# Engineering an antibody Fv against a VOC family protein

The target is a VOC family protein from Actinomycetota: MKTTSVTVGVLVGDLPAASRWYQTVFELDGPSVEPVEGIVEYLIGGCWLQLAEAPPDPGGWVFRVGVPDVQAEHARLETLGISAGPIHRVDDVIEYFEFTDPDGNRLSFYTVIQP

The starting antibody is: VH: EVKLEESGGGLVQPGGSMKLSCAASGFSFGFTWMDWVRQSPEKGLEWVAEIGKKSNSGAIHYAESVKGRFTVSRDDSKSSVYLQMNSLRAEDTGIYYCSGYLFGYWGQGTLVTVSA VL: QVVLTQSPGIMSASPGEKVTITCSASSSIKYLYWFQQKPGTSPKLWIYSTSKLASGVPARFRGSGSGTSYSLTISRMEAEDAATYYCQQRTLTTATFGGGTKLEIK

In silico complex, binder last:
């Protein structure tokens, strides 16, 4: 199989609000596109995050984004009034924490730990 | 604590210009969408403009009533948003609020009076 | 361009009465927001995404509606609920407020 791209779809109830929330929380500085009505997409680390306007269906999986410093991101989310979970450490692997968007979709920031 | 503080309002003649400022503190400003909203007794609340991060080409939008006359801008190093208002008209009179984070944060407003 | 029409423009209610304020859209929309404003203060986000209460909003408030018809309901009026209420609609590029409903206590 030869792949050309990856897109992850997230269902959001209120697309204009979710679009701005994700831009603020994920510090999205790349281009956004609206390929069809009711869909907005953002390029994040070589993956497309698709926000699709539909009844939310938060699942058992988590959208995870690698960042240089999860401690800094955790503190930043606190200043935005976002209740993030505690920072967990897996020795010699990662530090990470989880949180949710306004529709209950599960999200995570992580930092890879170098041995 | 979150704080938005508007300034720069006052009396101006029709056709004149004025620049409003909004200083923000207590939250992560750089990627937070910010809005200007005005209020008059005649029209109530009226959205004026929004601005996101400058590097997004679609990050600035205006109400039709002010398009071409008003320019919104931001300076992230000063955690500030600005509204440059040109060709002012009597109907632009009102209290101008700075608002942010999906209209969750509001300043106290600054009064703009456009009168001959 | 969506126009929001609030009804009534002004109303009064006695303590304990049920209050309903309506907001009609000129074309179908998906979600509506409500703001409360008391004299001499800034607006406050009150209800977001049609039915969700903002932080600190009393449980007696309820938002509902779909399509072109939306409402804010207070199950039992209290004196502190006297304020002007504005509905708002948003798109990816715009925001639009209704004309406001002034709610007074009898």
């Amino acid at each position: 199989m030869k792949t050309t791209s990856v897109t992850v779809g997230v269902l959001v109830g209120d697309l204009p609000a979710a679009s701005r929330w994700y831009q603020t929380v994920f510090e999205l500085d790349g281009p956004s596109v609206e390929p069809v009505e009711g869909i907005v997409e953002y390029l994040i680390g070589g993956c497309w995050l698709q926000l699709a306007e539909a009844p939310p269906d938060p699942g058992g999986w988590v959208f995870r984004v690698g960042v240089p410093d999860v401690q800094a991101e955790h503190a930043r989310l606190e200043t935005l009034g976002i209740s993030a979970g505690p920072i967990h450490r897996v020795d010699d692997v990662i530090e990470y924490f989880e949180f949710t968007d306004p529709d209950g979709n599960r999200l995570s920031f992580y930092t890879v730990i170098q041995p | 604590e979150v704080k938005l503080e508007e300034s720069g309002g006052g009396l101006v003649q029709p056709g004149g210009s004025m620049k409003l400022s909004c200083a923000a503190s207590g939250f992560s400003f750089g990627f937070t969408w910010m809005d200007w909203v005005r209020q008059s007794p005649e029209k109530g609340l009226e959205w004026v403009a929004e601005i996101g991060k400058k590097s997004n080409s679609g990050a600035i939008h205006y109400a039709e009533s002010v398009k071409g006359r008003f320019t919104v801008s931001r300076d992230d190093s000063k955690s500030s948003v600005y509204l440059q208002m040109n060709s002012l008209r009597a109907e632009d009179t009102g209290i101008y609020y700075c608002s942010g984070y999906l209209f969750g944060y509001w300043g106290q407003g600054t009064l703009v009076t456009v009168s001959a | 361009q969506v126009v929001l029409t609030q009804s009534p423009g002004i109303m009064s209610a006695s303590p304990g009465e049920k209050v309903t304020i309506t907001c009609s859209a000129s074309s179908s929309i998906k979600y509506l927001y409500w703001f409360q404003q008391k004299p001499g203060t800034s607006p406050k986000l009150w209800i977001y995404s049609t039915s969700k209460l903002a932080s600190g909003v009393p449980a007696r408030f309820r938002g509902s509606g779909s399509g072109t018809s939306y409402s804010l309901t207070i199950s039992r009026m209290e004196a502190e609920d006297a304020a002007t209420y504005y509905c708002q609609q948003r798109t990816l590029t715009t925001a639009t407020f209704g004309g406001g409903t002034k709610l007074e206590i009898k």

Antibody residues are marked heavy or light, and numbering runs sequentially along each chain. Structures and outcomes alike come from computation, and no affinity has been measured.

The site includes a target helix bearing R20, W21, Q23 and T24, a second bearing T79 and L80, and the acidic target residues D14, D29 and E53. Heavy Y101 and L102 rest on the helical surface, heavy E50 pairs with target R20, and the light chain surrounds target D14. Each step mutates the parent, meaning the best design so far.

## Step 1. Heavy F27L

Under heavy F27L, predicted binding is worse. This CDR-H1 phenylalanine only grazes target T79, and leucine makes no lasting contact. Although contacts form elsewhere, nearby heavy S28 and F31 lose packing, suggesting that the ring supports the loop's shape. The parent stays.

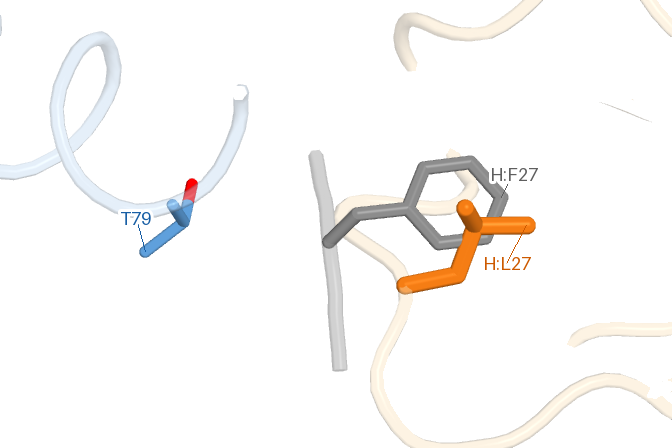
Heavy F27L near target T79, with the old side chain gray, the new one orange and target residues blue. Here and below, any dashes link polar atoms that lie close in one sampled model; the description keeps to bonds found in a majority of the models.

## Step 2. Heavy F27A and light Y31A

The variant with heavy F27A and light Y31A is built from the parent and is predicted to be a far weaker binder. It cannot be placed reliably on the target. In the parent, light Y31 of CDR-L1 lies against target G13 and D14 and hydrogen-bonds to the glycine's backbone. Losing either ring could be responsible, and both mutations are dropped.

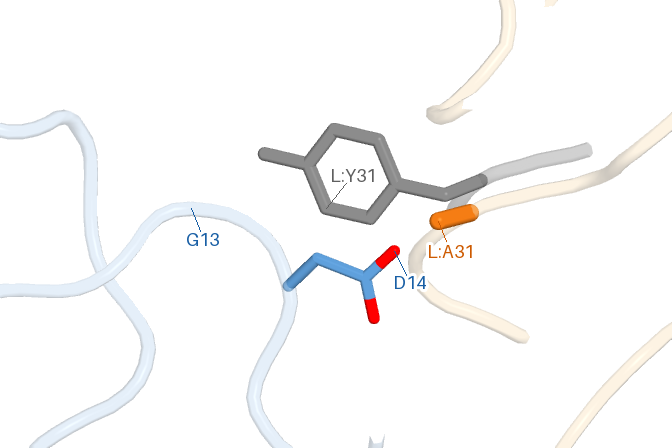
Light Y31A beside target G13 and D14.

## Step 3. Heavy N56Q

In the heavy N56Q variant, the modelled interaction is essentially preserved. The CDR-H2 asparagine brushes target Q23 and G30, while the longer glutamine brushes only the latter. Neither amide forms a hydrogen bond to the target here, and the parent is kept.

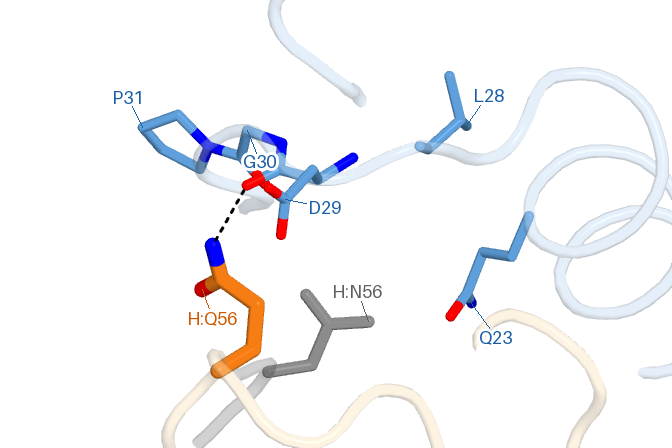
Heavy N56Q with target Q23 and L28 through P31.

## Step 4. Heavy S55Y and Y101R

Once heavy S55Y and Y101R are introduced, the antibody is expected to bind far more weakly. Heavy S55 originally hydrogen-bonds to target D29, while heavy Y101, in CDR-H3, covers target T24 and L80. Tyrosine may crowd the first site, or arginine may bury a charge in the second, but no dependable complex emerges to distinguish these possibilities. Neither mutation is retained.

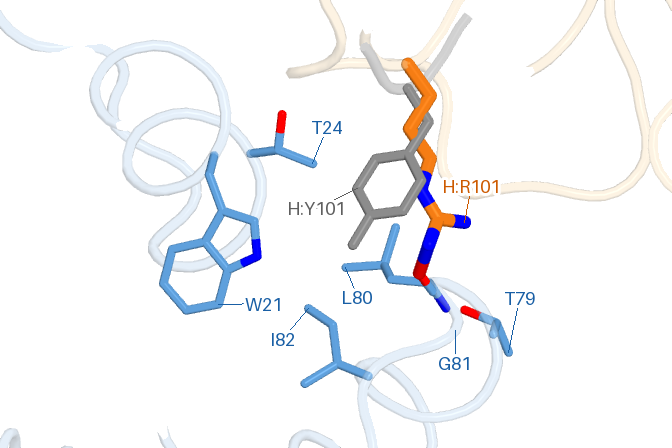
Heavy Y101R among target W21, T24, L80 and I82.

## Step 5. Heavy F27I

Should heavy F27I be made, recognition is predicted to deteriorate. Isoleucine still grazes target T79, but despite gains elsewhere, heavy W33 and Y101 lose hydrogen bonds to target Q23 and L80, respectively. As with leucine, hydrophobicity alone seems unable to replace the ring. Phenylalanine stays.

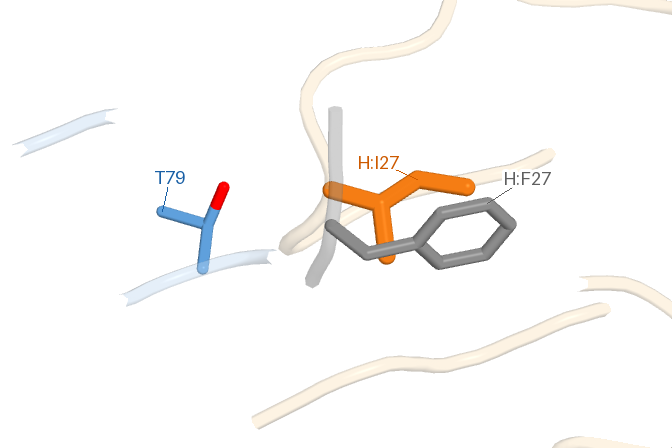
Heavy F27I near target T79.

## Step 6. Light S49R

With light S49R in place, computed binding falls sharply. The small CDR-L2 serine hydrogen-bonds to target D14. Arginine could in principle pair with that aspartate, yet the variant finds no convincing binding orientation. The site probably lacks room for so long a side chain, and serine is retained.

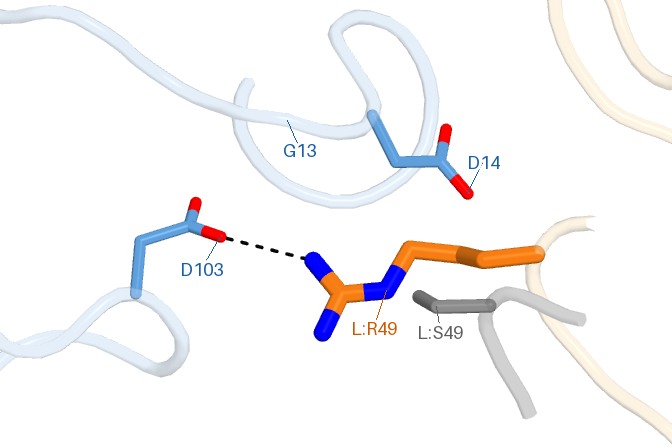
Light S49R with target G13, D14 and D103.

## Step 7. Light K30T and Y31R

Under light K30T and Y31R, predicted binding is far worse. Threonine cannot reproduce the lysine's salt bridge to target E53, and arginine replaces the ring lying on target G13 and D14. The new contacts are uncertain, and either loss could matter. The parent is unchanged.

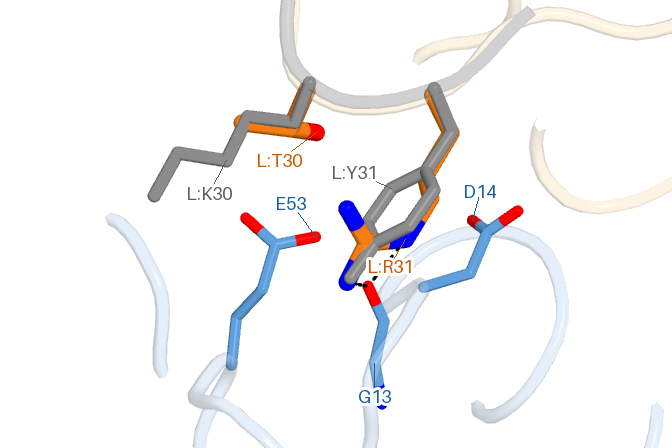
Light K30T and Y31R with target G13, D14 and E53.

## Step 8. Heavy F27Y and light T91I

Built from the parent, the variant with heavy F27Y and light T91I is modelled as much the weaker binder. Light T91, in CDR-L3, only skims target P16 and R20, much as heavy F27 skims target T79. These marginal contacts do not explain the loss, and the variant's placement is unreliable. It is discarded.

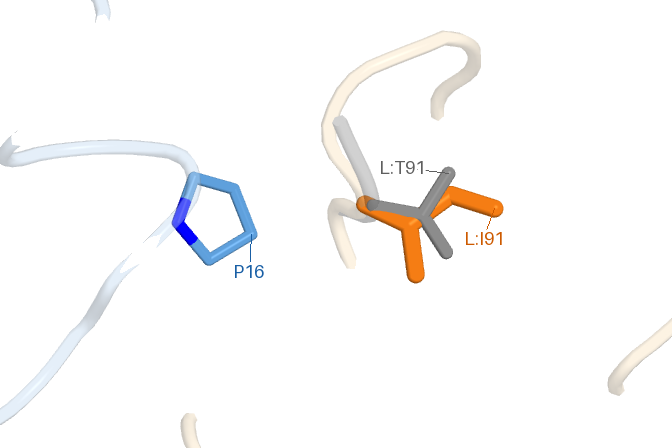
Light T91I near target P16, with the variant laid onto the parent's pose.

## Step 9. Heavy T32E and N56I

In the variant with heavy T32E and N56I, the predicted interaction is greatly weakened. The CDR-H1 threonine sits at the edge of target T24 and L80, and the asparagine near target Q23 and G30. Putting charge beside leucine or hydrocarbon beside glutamine may be costly, though no trustworthy structure confirms either idea. The parent stands.

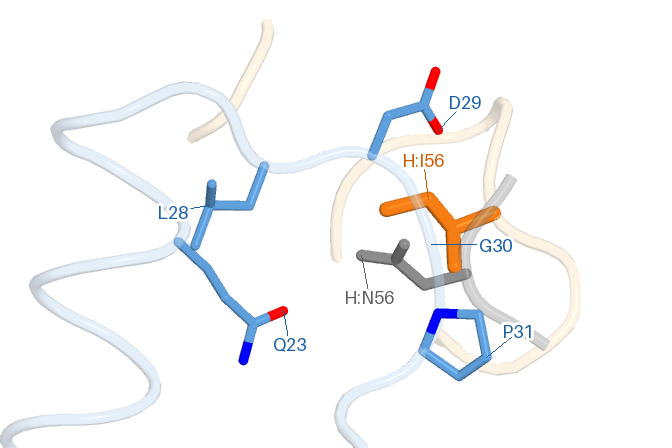
Heavy N56I with target Q23 and L28 through P31.

## Step 10. Light L92W

Once light L92W is introduced, the antibody becomes a tighter binder in the prediction. The CDR-L3 leucine packs only against target V40. Tryptophan keeps that contact and the backbone's hydrogen bond to target R20, spreads across target L15, P16, S19 and S32 through E34, and hydrogen-bonds to the last of these. The broad indole apparently fills unused space, outweighing some lost heavy-chain contacts. This variant becomes the parent.

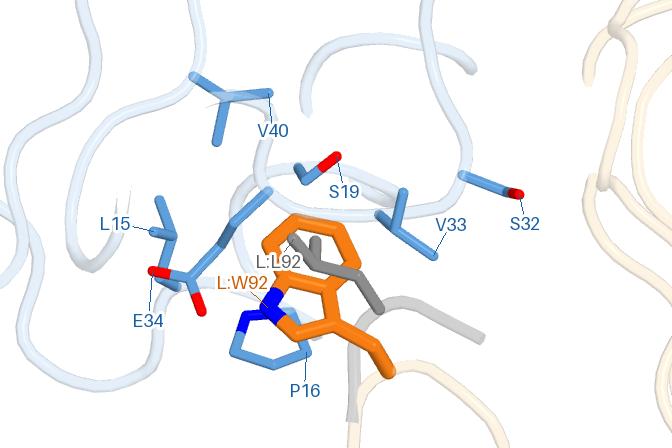
Light L92W among target L15, P16, S19, E34 and V40.

## Step 11. Heavy Y101F and light T91N

Should heavy Y101F and light T91N be made, recognition is expected to improve. Phenylalanine gives up the tyrosine's hydrogen bond to target W21, but still packs against target W21, T24 and L80 and adds I82. Light N91 merely grazes target P16. A nonpolar ring plausibly suits the largely hydrophobic patch, although neither mutation is tested alone. Both carry forward.

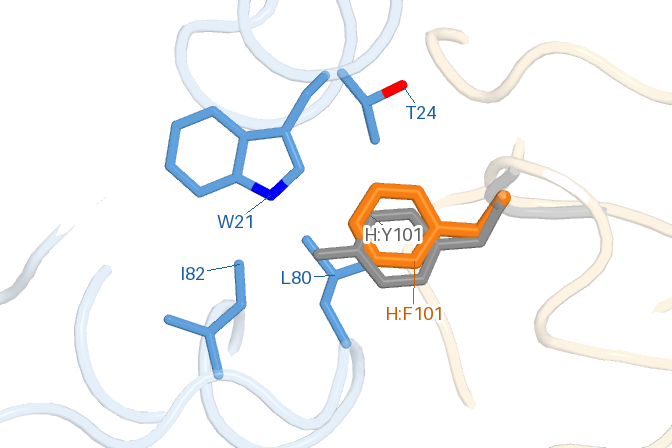
Heavy Y101F among target W21, T24, L80 and I82.

## Step 12. Heavy N56Q and light R90S

With heavy N56Q and light R90S in place, predicted binding rises. Glutamine now turns a glancing contact with target Q23 into a hydrogen bond. In CDR-L3, an arginine without stable target contacts gives way to a serine that brushes target D14. Since heavy N56Q is neutral in step 3, the gain may reflect the serine, the altered parent or the combination. Both mutations join the parent.

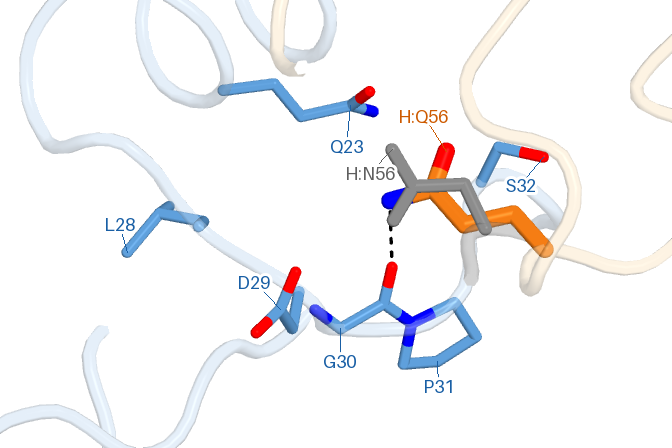
Heavy N56Q with target Q23 and L28 through S32.

## Step 13. Light S90T

Under light S90T, computed binding is essentially unaffected. Both small hydroxyl side chains only skim target D14, so the extra methyl seems tolerated. Elsewhere, target D29 trades a salt bridge with heavy K53 for a hydrogen bond with heavy S55. The parent is kept.

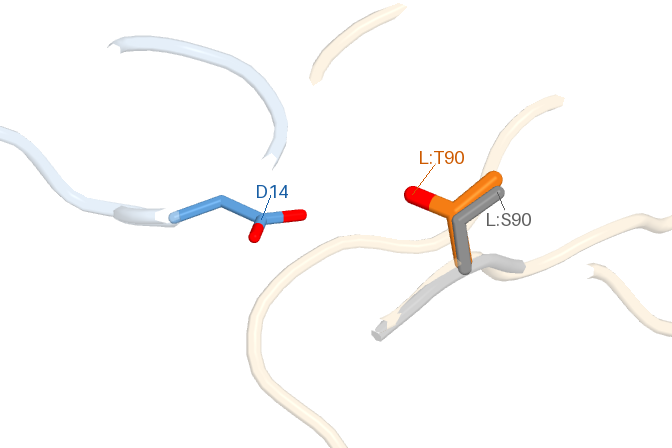
Light S90T near target D14.

## Step 14. Heavy T32V and S55R

The variant with heavy T32V and S55R, built from the parent, is predicted to be neither stronger nor weaker. Valine loses the threonine's hydrogen bond to target T24 but has a similar shape and stays close. Arginine, like the serine, only grazes target D29 and forms no salt bridge. Neither mutation is adopted.

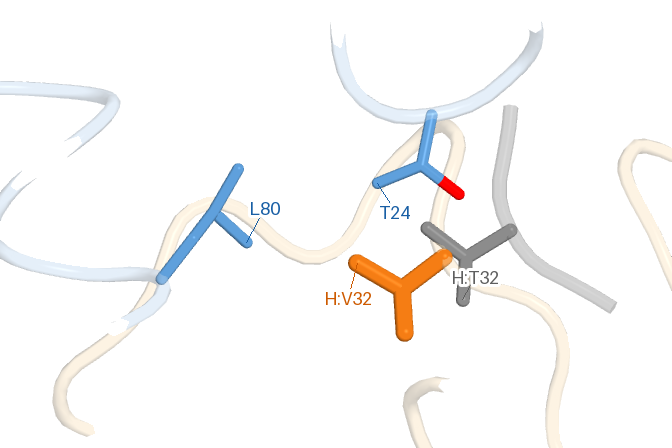
Heavy T32V near target T24 and L80.

## Step 15. Light K52L and S90K

In the variant with light K52L and S90K, the modelled interaction is weakened. Leucine loses the CDR-L2 lysine's hydrogen bond to the backbone of target P102. Where light S90 skims target D14, the new lysine presses against target R20, bringing positive charges together. Either effect could contribute, and the parent stays.

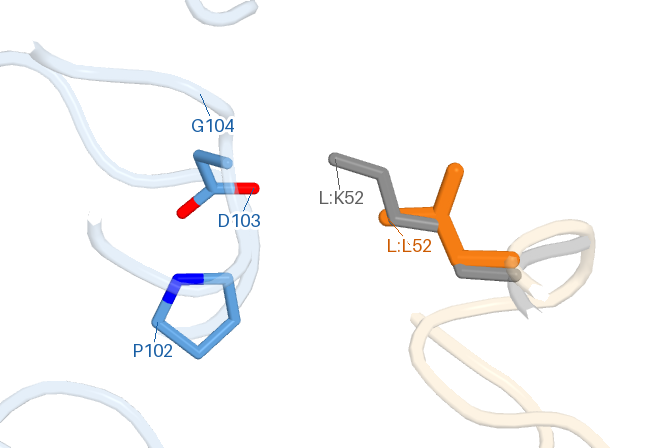
Light K52L beside target P102, D103 and G104.

## The resulting design

The best design is: VH: EVKLEESGGGLVQPGGSMKLSCAASGFSFGFTWMDWVRQSPEKGLEWVAEIGKKSQSGAIHYAESVKGRFTVSRDDSKSSVYLQMNSLRAEDTGIYYCSGFLFGYWGQGTLVTVSA VL: QVVLTQSPGIMSASPGEKVTITCSASSSIKYLYWFQQKPGTSPKLWIYSTSKLASGVPARFRGSGSGTSYSLTISRMEAEDAATYYCQQSNWTTATFGGGTKLEIK

It carries heavy N56Q and Y101F with light R90S, T91N and L92W. Its interface is confidently modelled, and its predicted binding is far better than that of the starting antibody.

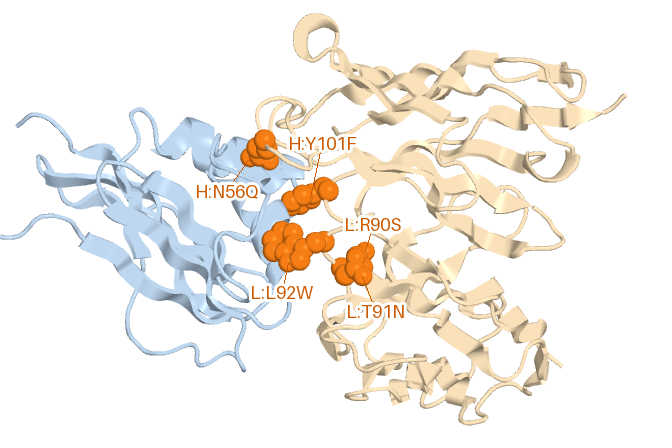
The final complex, with the target pale blue, the antibody pale orange and mutated side chains as orange spheres.

## What this target wants

The predictions favor a broad aromatic side chain at light 92, against target L15, P16, S19 and V40. Tryptophan there is the only gain traced to a single mutation. They also favor hydrophobic heavy F101 and L102 around target W21, and a small hydroxyl residue at light 90, although the gains involving heavy 101 and light 90 come from paired mutations.

Around this packing, the favored design pairs heavy E50 with target R20, heavy K53 with target D29, and light K30 with target E53. Heavy W33 and Q56 hydrogen-bond to target Q23.

The predictions support keeping heavy F27, the small light S49 and, less directly, light Y31. They disfavor aliphatic replacements at heavy 27 and arginine at light 49. Paired mutations also caution against charge at heavy 32 or 101 and lysine at light 90.